Target, a LuxR C-terminal-related transcriptional regulator from Citrobacter (possibly a single domain of it): MISDSDSVCNFCTQRYFSPQQYNILVRMFNGQTVNDIARKLMLSKSTVYSHKYNFMNRYKLKTTYELYLFWMLLDKCICEKC

Starting antibody Fv: VH: QVQLLQGGAGLLKPSETLSLTCAVYGGSLSSYSWSWIRQPPGKGLEWIGEIGPGGDTIYNPSLESRISISVDTSKNQVFLRVRFVTAADTAVYFCSGRKFKDGSYDILDIWGQGTMVTVSS VL: DIVMTQSPLSLPVTPGEPASISCRSSQSLLVEDGDNFLVWYLQKPGQAPHLLIYLGSKRASGVPGRFSGSGSGTDFTLKISRVEVEDVGVYYCMQILMWPLTFGQGTKLEIK

The site is largely helical, taking in much of the stretch from Lys45 to Asn57, along with Gln20, Asn35, Ala38, Arg39 and Thr64. Met42, Leu43 and Ser44 lie in an adjoining loop. Antibody residues are marked heavy-chain or light-chain and numbered sequentially along each chain, and unmarked residues are the target's. All structures and binding outcomes here are computed, not measured.

At the outset, CDR-L1 faces Lys45, Tyr49 and Lys52, CDR-L3 lies along Thr47 to Asn57, and the heavy chain reaches Gln20 and Ser44. Each variant is built on and compared with the template, the best design so far.

What happens when light-chain V31L, F37G and I96V are combined? In CDR-L1, light-chain Val31 rests against Tyr49 and Tyr53, and light-chain Phe37 against Lys45, Ser46 and Tyr49. In CDR-L3, light-chain Ile96 grazes Ser46 and Ser50.

Result: Predicted affinity falls sharply. Light-chain Leu31 keeps only Tyr49, and light-chain Gly37 has no lasting contact. Hydrogen bonds to Gln20 and Tyr53 vanish elsewhere, although light-chain Val96 meets Ser46 and bonds to Ser50 through its backbone. Lost packing around Tyr49 and Tyr53 may be responsible, but no single mutation can be blamed.

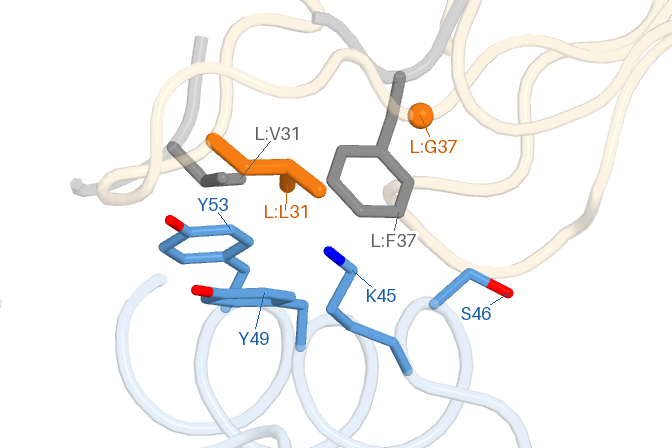
Light-chain V31L and F37G, with old side chains in gray, new ones in orange, and target Lys45, Ser46, Tyr49 and Tyr53 in blue. Here and below, any dashes link polar atoms that lie close in one sampled model; the text follows the consensus of the predictions, so the two can differ.

Does heavy-chain G54S make a difference? This CDR-H2 glycine has no persistent contact with the target.

Result: Predicted binding is essentially unchanged. The serine finds no partner either, which probably explains why, and the template stays.

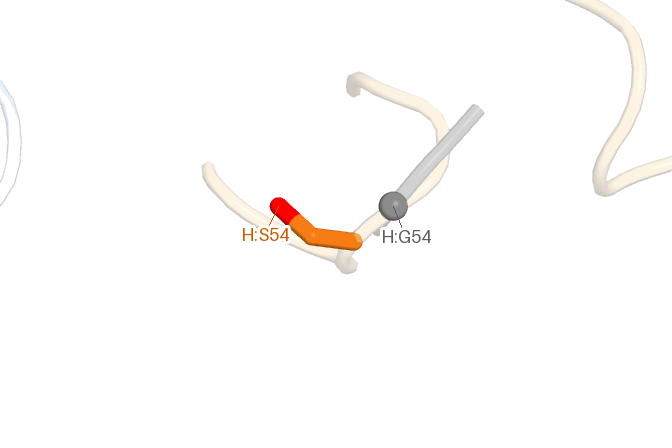
Heavy-chain G54S, with no target residue near enough to draw.

How do light-chain V31M, D33Y and L97Q fare together? Light-chain Val31 touches Tyr49 and Tyr53. Light-chain Asp33, also in CDR-L1, forms a salt bridge with Lys45 and both lies against and hydrogen-bonds to Tyr49. In CDR-L3, light-chain Leu97 contacts Tyr53 while its backbone bonds to Ser50.

Result: Predicted binding is much weaker. The complex cannot be modelled reliably, so the new contacts are unknown. Removing the negative charge beside Lys45 is one plausible cause.

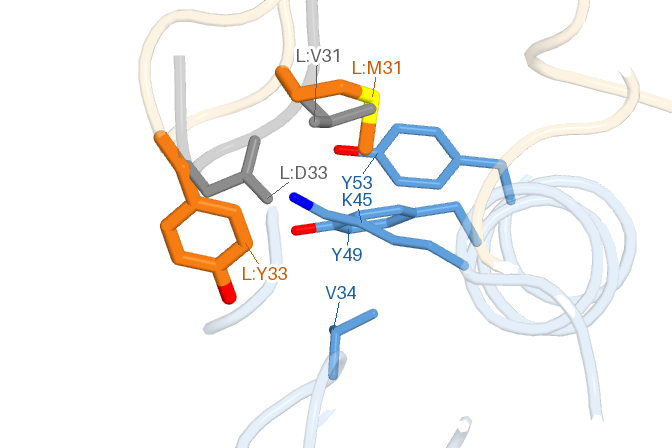
Light-chain D33Y and V31M overlaid on the template's pose, with target Val34, Lys45, Tyr49 and Tyr53.

What about light-chain L30I, V31A and D33W, all in CDR-L1? The leucine brushes Tyr53, the valine sits on Tyr49 and Tyr53, and the aspartate engages Lys45 and Tyr49.

Result: Predicted affinity drops steeply, and no dependable binding arrangement emerges. Tryptophan is bulky and cannot form the salt bridge, while alanine offers the tyrosines less surface. Either could contribute.

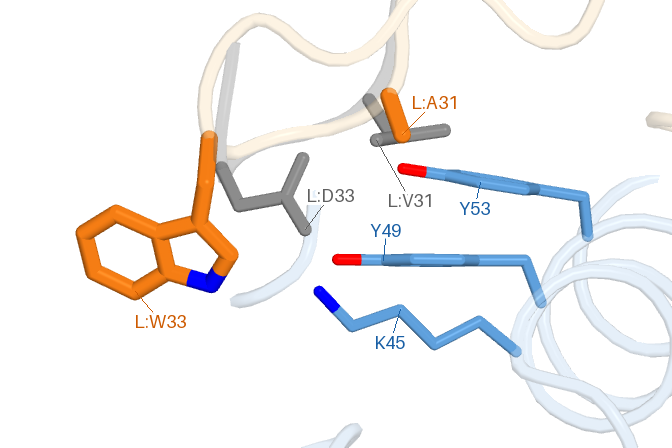
Light-chain D33W and V31A beside target Lys45, Tyr49 and Tyr53.

What follows from heavy-chain E50T and F100L with light-chain D33Y? Heavy-chain Glu50 in CDR-H2 just reaches Thr47, heavy-chain Phe100 in CDR-H3 leans on Ser44, and light-chain Asp33 holds Lys45 and Tyr49.

Result: This variant has far weaker predicted binding, and its placement is uncertain. The loss of light-chain Asp33 is a suspect, though the heavy-chain mutations may also matter.

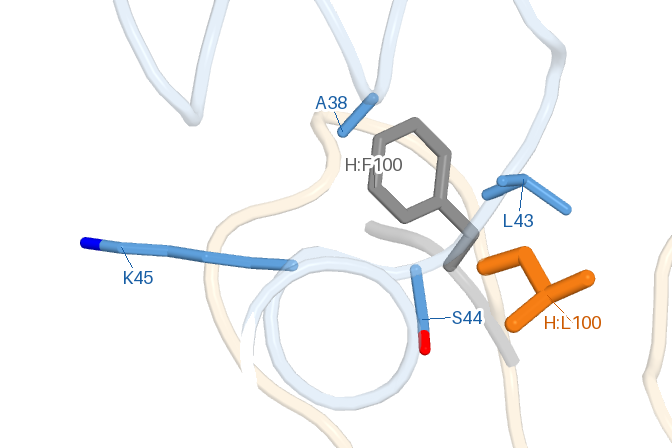
Heavy-chain F100L superposed on the template's pose, with target Ala38, Leu43, Ser44 and Lys45.

What does light-chain D33T do alone? It swaps the aspartate facing Lys45 and Tyr49 for a small, polar, uncharged residue.

Result: Predicted affinity falls heavily, again without a trustworthy structure. This one mutation is enough, so excess bulk is unlikely to be the whole problem at this position. The site probably needs a carboxylate, which can pair with the lysine while accepting a hydrogen bond from the tyrosine.

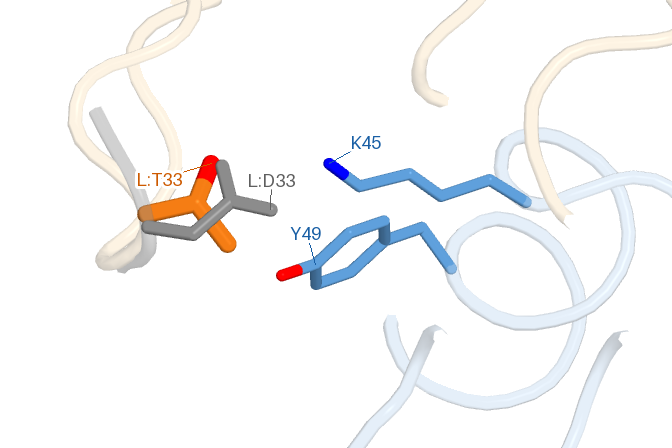
Light-chain D33T overlaid on the template's pose, with target Lys45 and Tyr49.

How does CDR-L3 respond to light-chain M98V? The methionine lies across Tyr53, Asn54 and Asn57.

Result: Predicted affinity holds about level, and the template is retained. The shorter valine only skims those residues and Ser50. Light-chain Gln27 gains a hydrogen bond to Asn57, perhaps compensating, while light-chain Phe37 loses touch with Lys45.

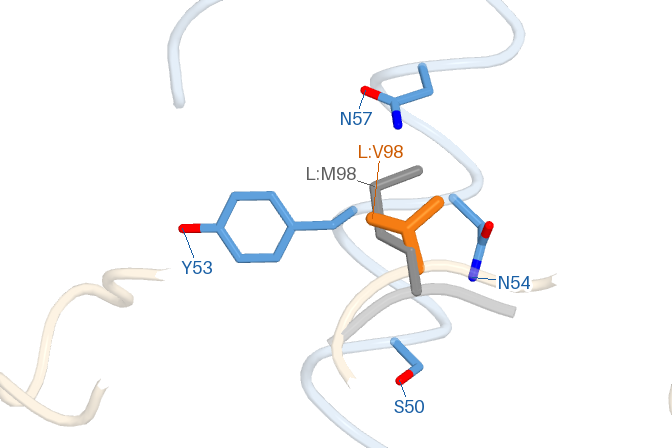
Light-chain M98V among target Ser50, Tyr53, Asn54 and Asn57.

What comes of heavy-chain D106N with light-chain D33T and L97F? Heavy-chain Asp106 in CDR-H3 has no stable target partner, light-chain Asp33 engages Lys45 and Tyr49, and light-chain Leu97 meets Ser50 and Tyr53.

Result: Much weaker binding is predicted, with no reliable view of the contacts. Light-chain D33T could account for this by itself, so little can be learned about the other two mutations.

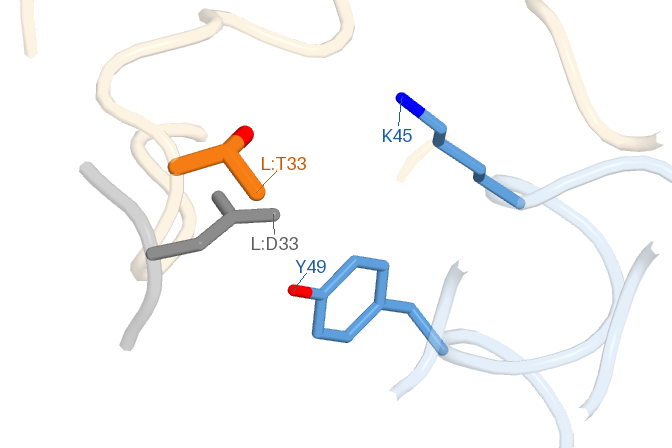
Light-chain D33T next to target Lys45 and Tyr49.

What is the effect of light-chain I96K? It puts a long, charged side chain in place of an isoleucine that only grazes Ser46 and Ser50.

Result: Predicted affinity rises, and this variant becomes the template. Light-chain Lys96 hydrogen-bonds to Ser46 through its backbone, and heavy-chain Tyr105 settles against Lys45. The new lysine forms no salt bridge with the target, so the benefit may come from a shift in how the loops sit.

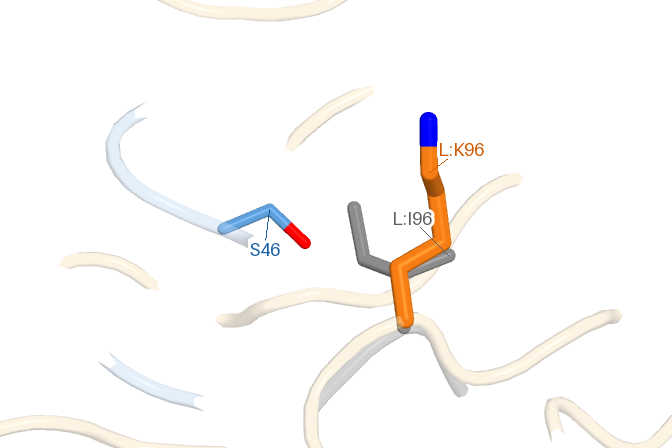
Light-chain I96K with target Ser46.

Does ring size matter in light-chain W99F? This CDR-L3 tryptophan covers Thr47, Ser50, His51 and Asn54, and its backbone bonds to Asn54.

Result: Predicted binding is weaker. Phenylalanine keeps all of these contacts except Thr47, but both contacts gained with light-chain I96K disappear. The larger ring seems to fill this template's interface better, even though the heavy chain picks up contacts with Gln20, Thr47 and His51.

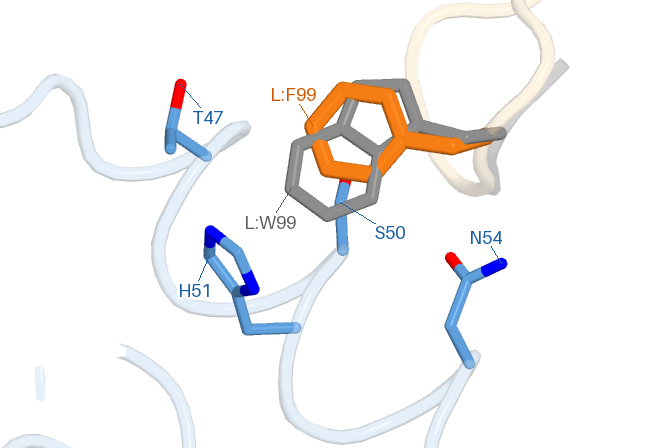
Light-chain W99F against target Thr47, Ser50, His51 and Asn54.

Where do heavy-chain S104H and light-chain E32L and D33I lead? Heavy-chain Ser104 in CDR-H3 brushes Ser44 and Lys45. Light-chain Glu32 in CDR-L1 forms a salt bridge with Lys52 and starts out hydrogen-bonded to Tyr53 and Thr64, while light-chain Asp33 engages Lys45 and Tyr49.

Result: There is a large fall in predicted affinity, and the binding geometry is unresolved. Two hydrophobic residues replace the acids that paired with target lysines, a likely mismatch, though the share due to light-chain E32L is unknown.

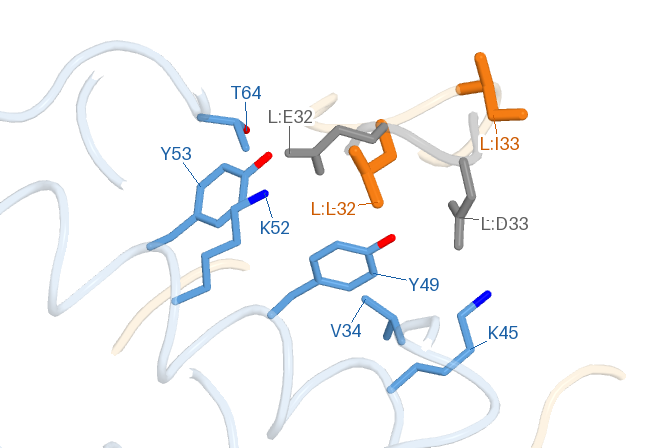
Light-chain E32L and D33I laid over the template's pose, with target Lys45, Tyr49, Lys52, Tyr53 and Thr64.

What if heavy-chain S104F is made alone? The serine makes only glancing contact with Ser44 and Lys45.

Result: Predicted affinity hardly moves, and the mutation is not kept. The ring makes no lasting target contact, so its extra hydrophobic surface apparently goes unused.

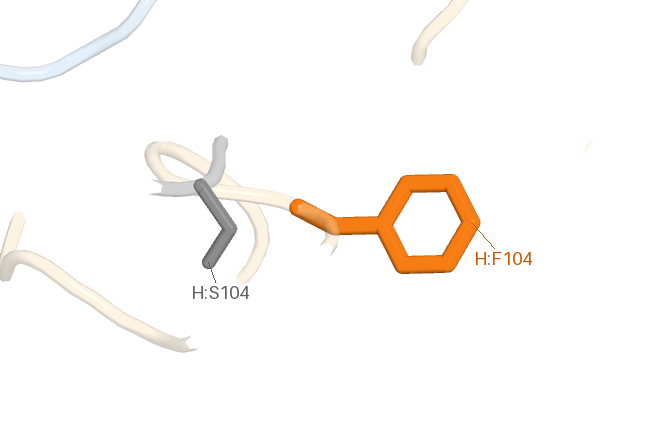
Heavy-chain S104F, with no target residue within drawing range.

How do heavy-chain P53F and D106S combine with light-chain L97F? Heavy-chain Pro53 in CDR-H2 lightly touches Met42, heavy-chain Asp106 now grazes Ser44, and light-chain Leu97 contacts Ser50 and Tyr53.

Result: Predicted affinity falls. Heavy-chain Phe53 rests on Met42, heavy-chain Ser106 has no steady partner, and light-chain Phe97 preserves the leucine's contacts. The backbone bond of light-chain Lys96 moves from Ser46 to Ser50. These contacts do not clearly explain the loss.

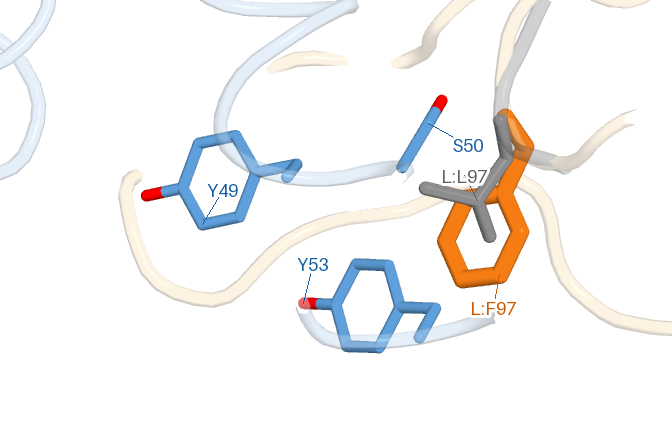
Light-chain L97F near target Tyr49, Ser50 and Tyr53.

What happens with heavy-chain G52D and light-chain F37M and L101R? Neither heavy-chain Gly52 in CDR-H2 nor light-chain Leu101 in CDR-L3 consistently reaches the target, whereas light-chain Phe37 lies against Lys45, Ser46 and Tyr49.

Result: Predicted binding is stronger, and all three mutations join light-chain I96K in the template. Heavy-chain Asp52 contacts Leu43, light-chain Arg101 hydrogen-bonds to Ser50, and light-chain Met37 keeps only Ser46. The light-chain Lys96 bond moves to Ser50 here too, so that switch alone does not decide the outcome. Longer side chains at two idle positions may outweigh the lost ring, but their effects cannot be separated.

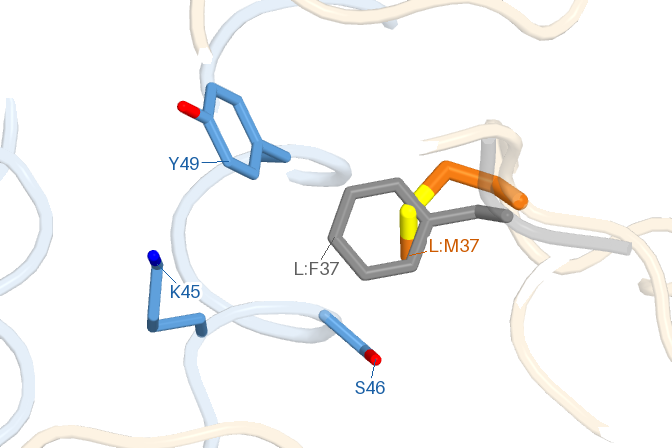
Light-chain F37M beside target Lys45, Ser46 and Tyr49.

How does this template take heavy-chain F100Y and Y105D with light-chain W99F? In CDR-H3, heavy-chain Phe100 now spans Met42, Leu43 and Ser44, and heavy-chain Tyr105 rests on Lys45 and Tyr49. Light-chain Trp99 still covers Thr47, Ser50, His51 and Asn54.

Result: Predicted binding is about the same, and the template stands. Heavy-chain Tyr100 loses Met42, heavy-chain Asp105 only skims Lys45, and light-chain Phe99 loses Thr47. New heavy-chain packing against Gln20, Met42 and His51 may offset this. The cost of light-chain W99F thus seems to depend on its surroundings, or to be masked by the other mutations.

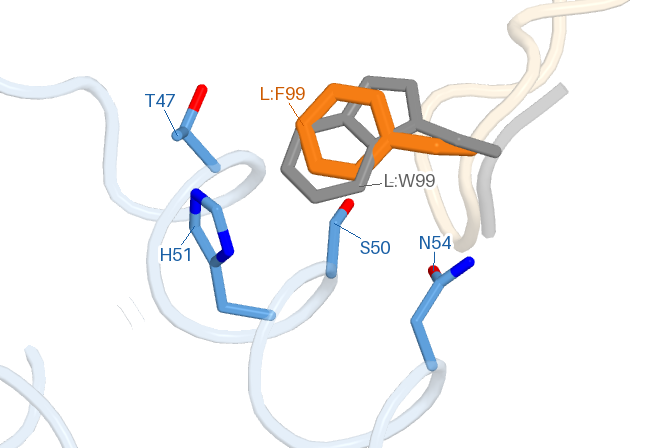
Light-chain W99F with target Thr47, Ser50, His51 and Asn54.

What does heavy-chain F100Y do by itself? It adds a hydroxyl to the ring lying over Met42, Leu43 and Ser44.

Result: Predicted affinity is little changed, so the mutation is not carried forward. Tyrosine keeps the packing and hydrogen-bonds to the backbone of Met42. That bond may merely repay the cost of taking the hydroxyl out of water.

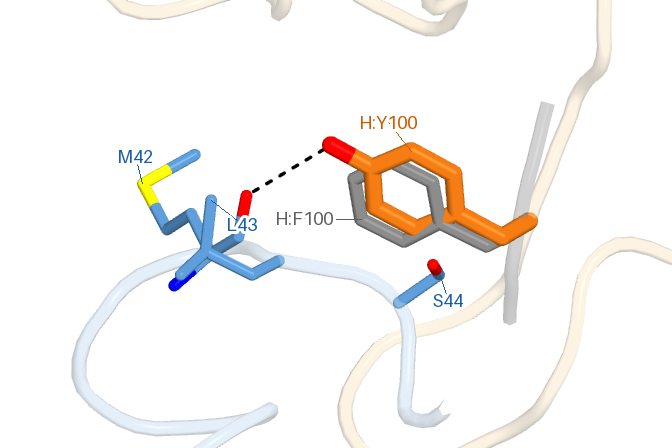
Heavy-chain F100Y over target Met42, Leu43 and Ser44.

The best design overall, with stronger predicted binding than the start and a confidently modelled interface, carries heavy-chain G52D and light-chain F37M, I96K and L101R: VH: QVQLLQGGAGLLKPSETLSLTCAVYGGSLSSYSWSWIRQPPGKGLEWIGEIDPGGDTIYNPSLESRISISVDTSKNQVFLRVRFVTAADTAVYFCSGRKFKDGSYDILDIWGQGTMVTVSS VL: DIVMTQSPLSLPVTPGEPASISCRSSQSLLVEDGDNMLVWYLQKPGQAPHLLIYLGSKRASGVPGRFSGSGSGTDFTLKISRVEVEDVGVYYCMQKLMWPRTFGQGTKLEIK

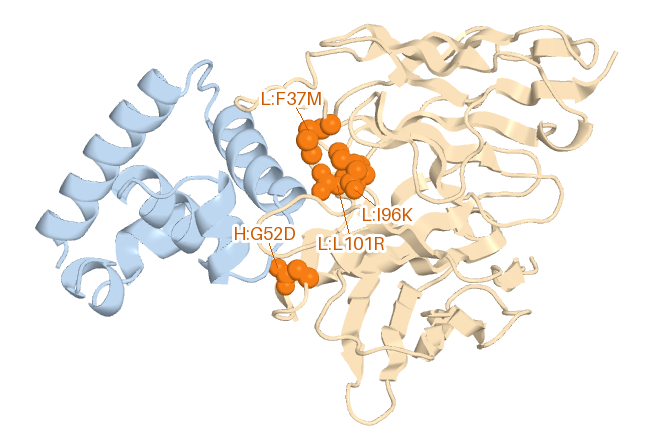
The whole final complex, with the target in pale blue, the antibody in pale orange and the mutated side chains as orange spheres.

The predictions favor, above all, an acidic CDR-L1 facing the target's lysines. Light-chain Asp33 pairs with Lys45 and Tyr49, and every variant lacking it has far weaker predicted binding. Light-chain Glu32 pairs with Lys52, though it is never tested alone.

They also favor hydrophobic cover along the helix, with light-chain Val31 and Leu97 around Tyr53 and a large aromatic, most safely tryptophan, at light-chain position 99. Lysine is preferred to isoleucine at light-chain position 96, while heavy-chain Asp52 and light-chain Met37 and Arg101 are supported only as a set. Over the target loop, heavy-chain position 100 accepts phenylalanine or tyrosine.

Light-chain position 98 and heavy-chain positions 54 and 104 tolerate the single mutations tried, without predicted gain. What the predictions chiefly disfavor is an uncharged residue at light-chain position 33 and, less certainly, glycine at light-chain position 37.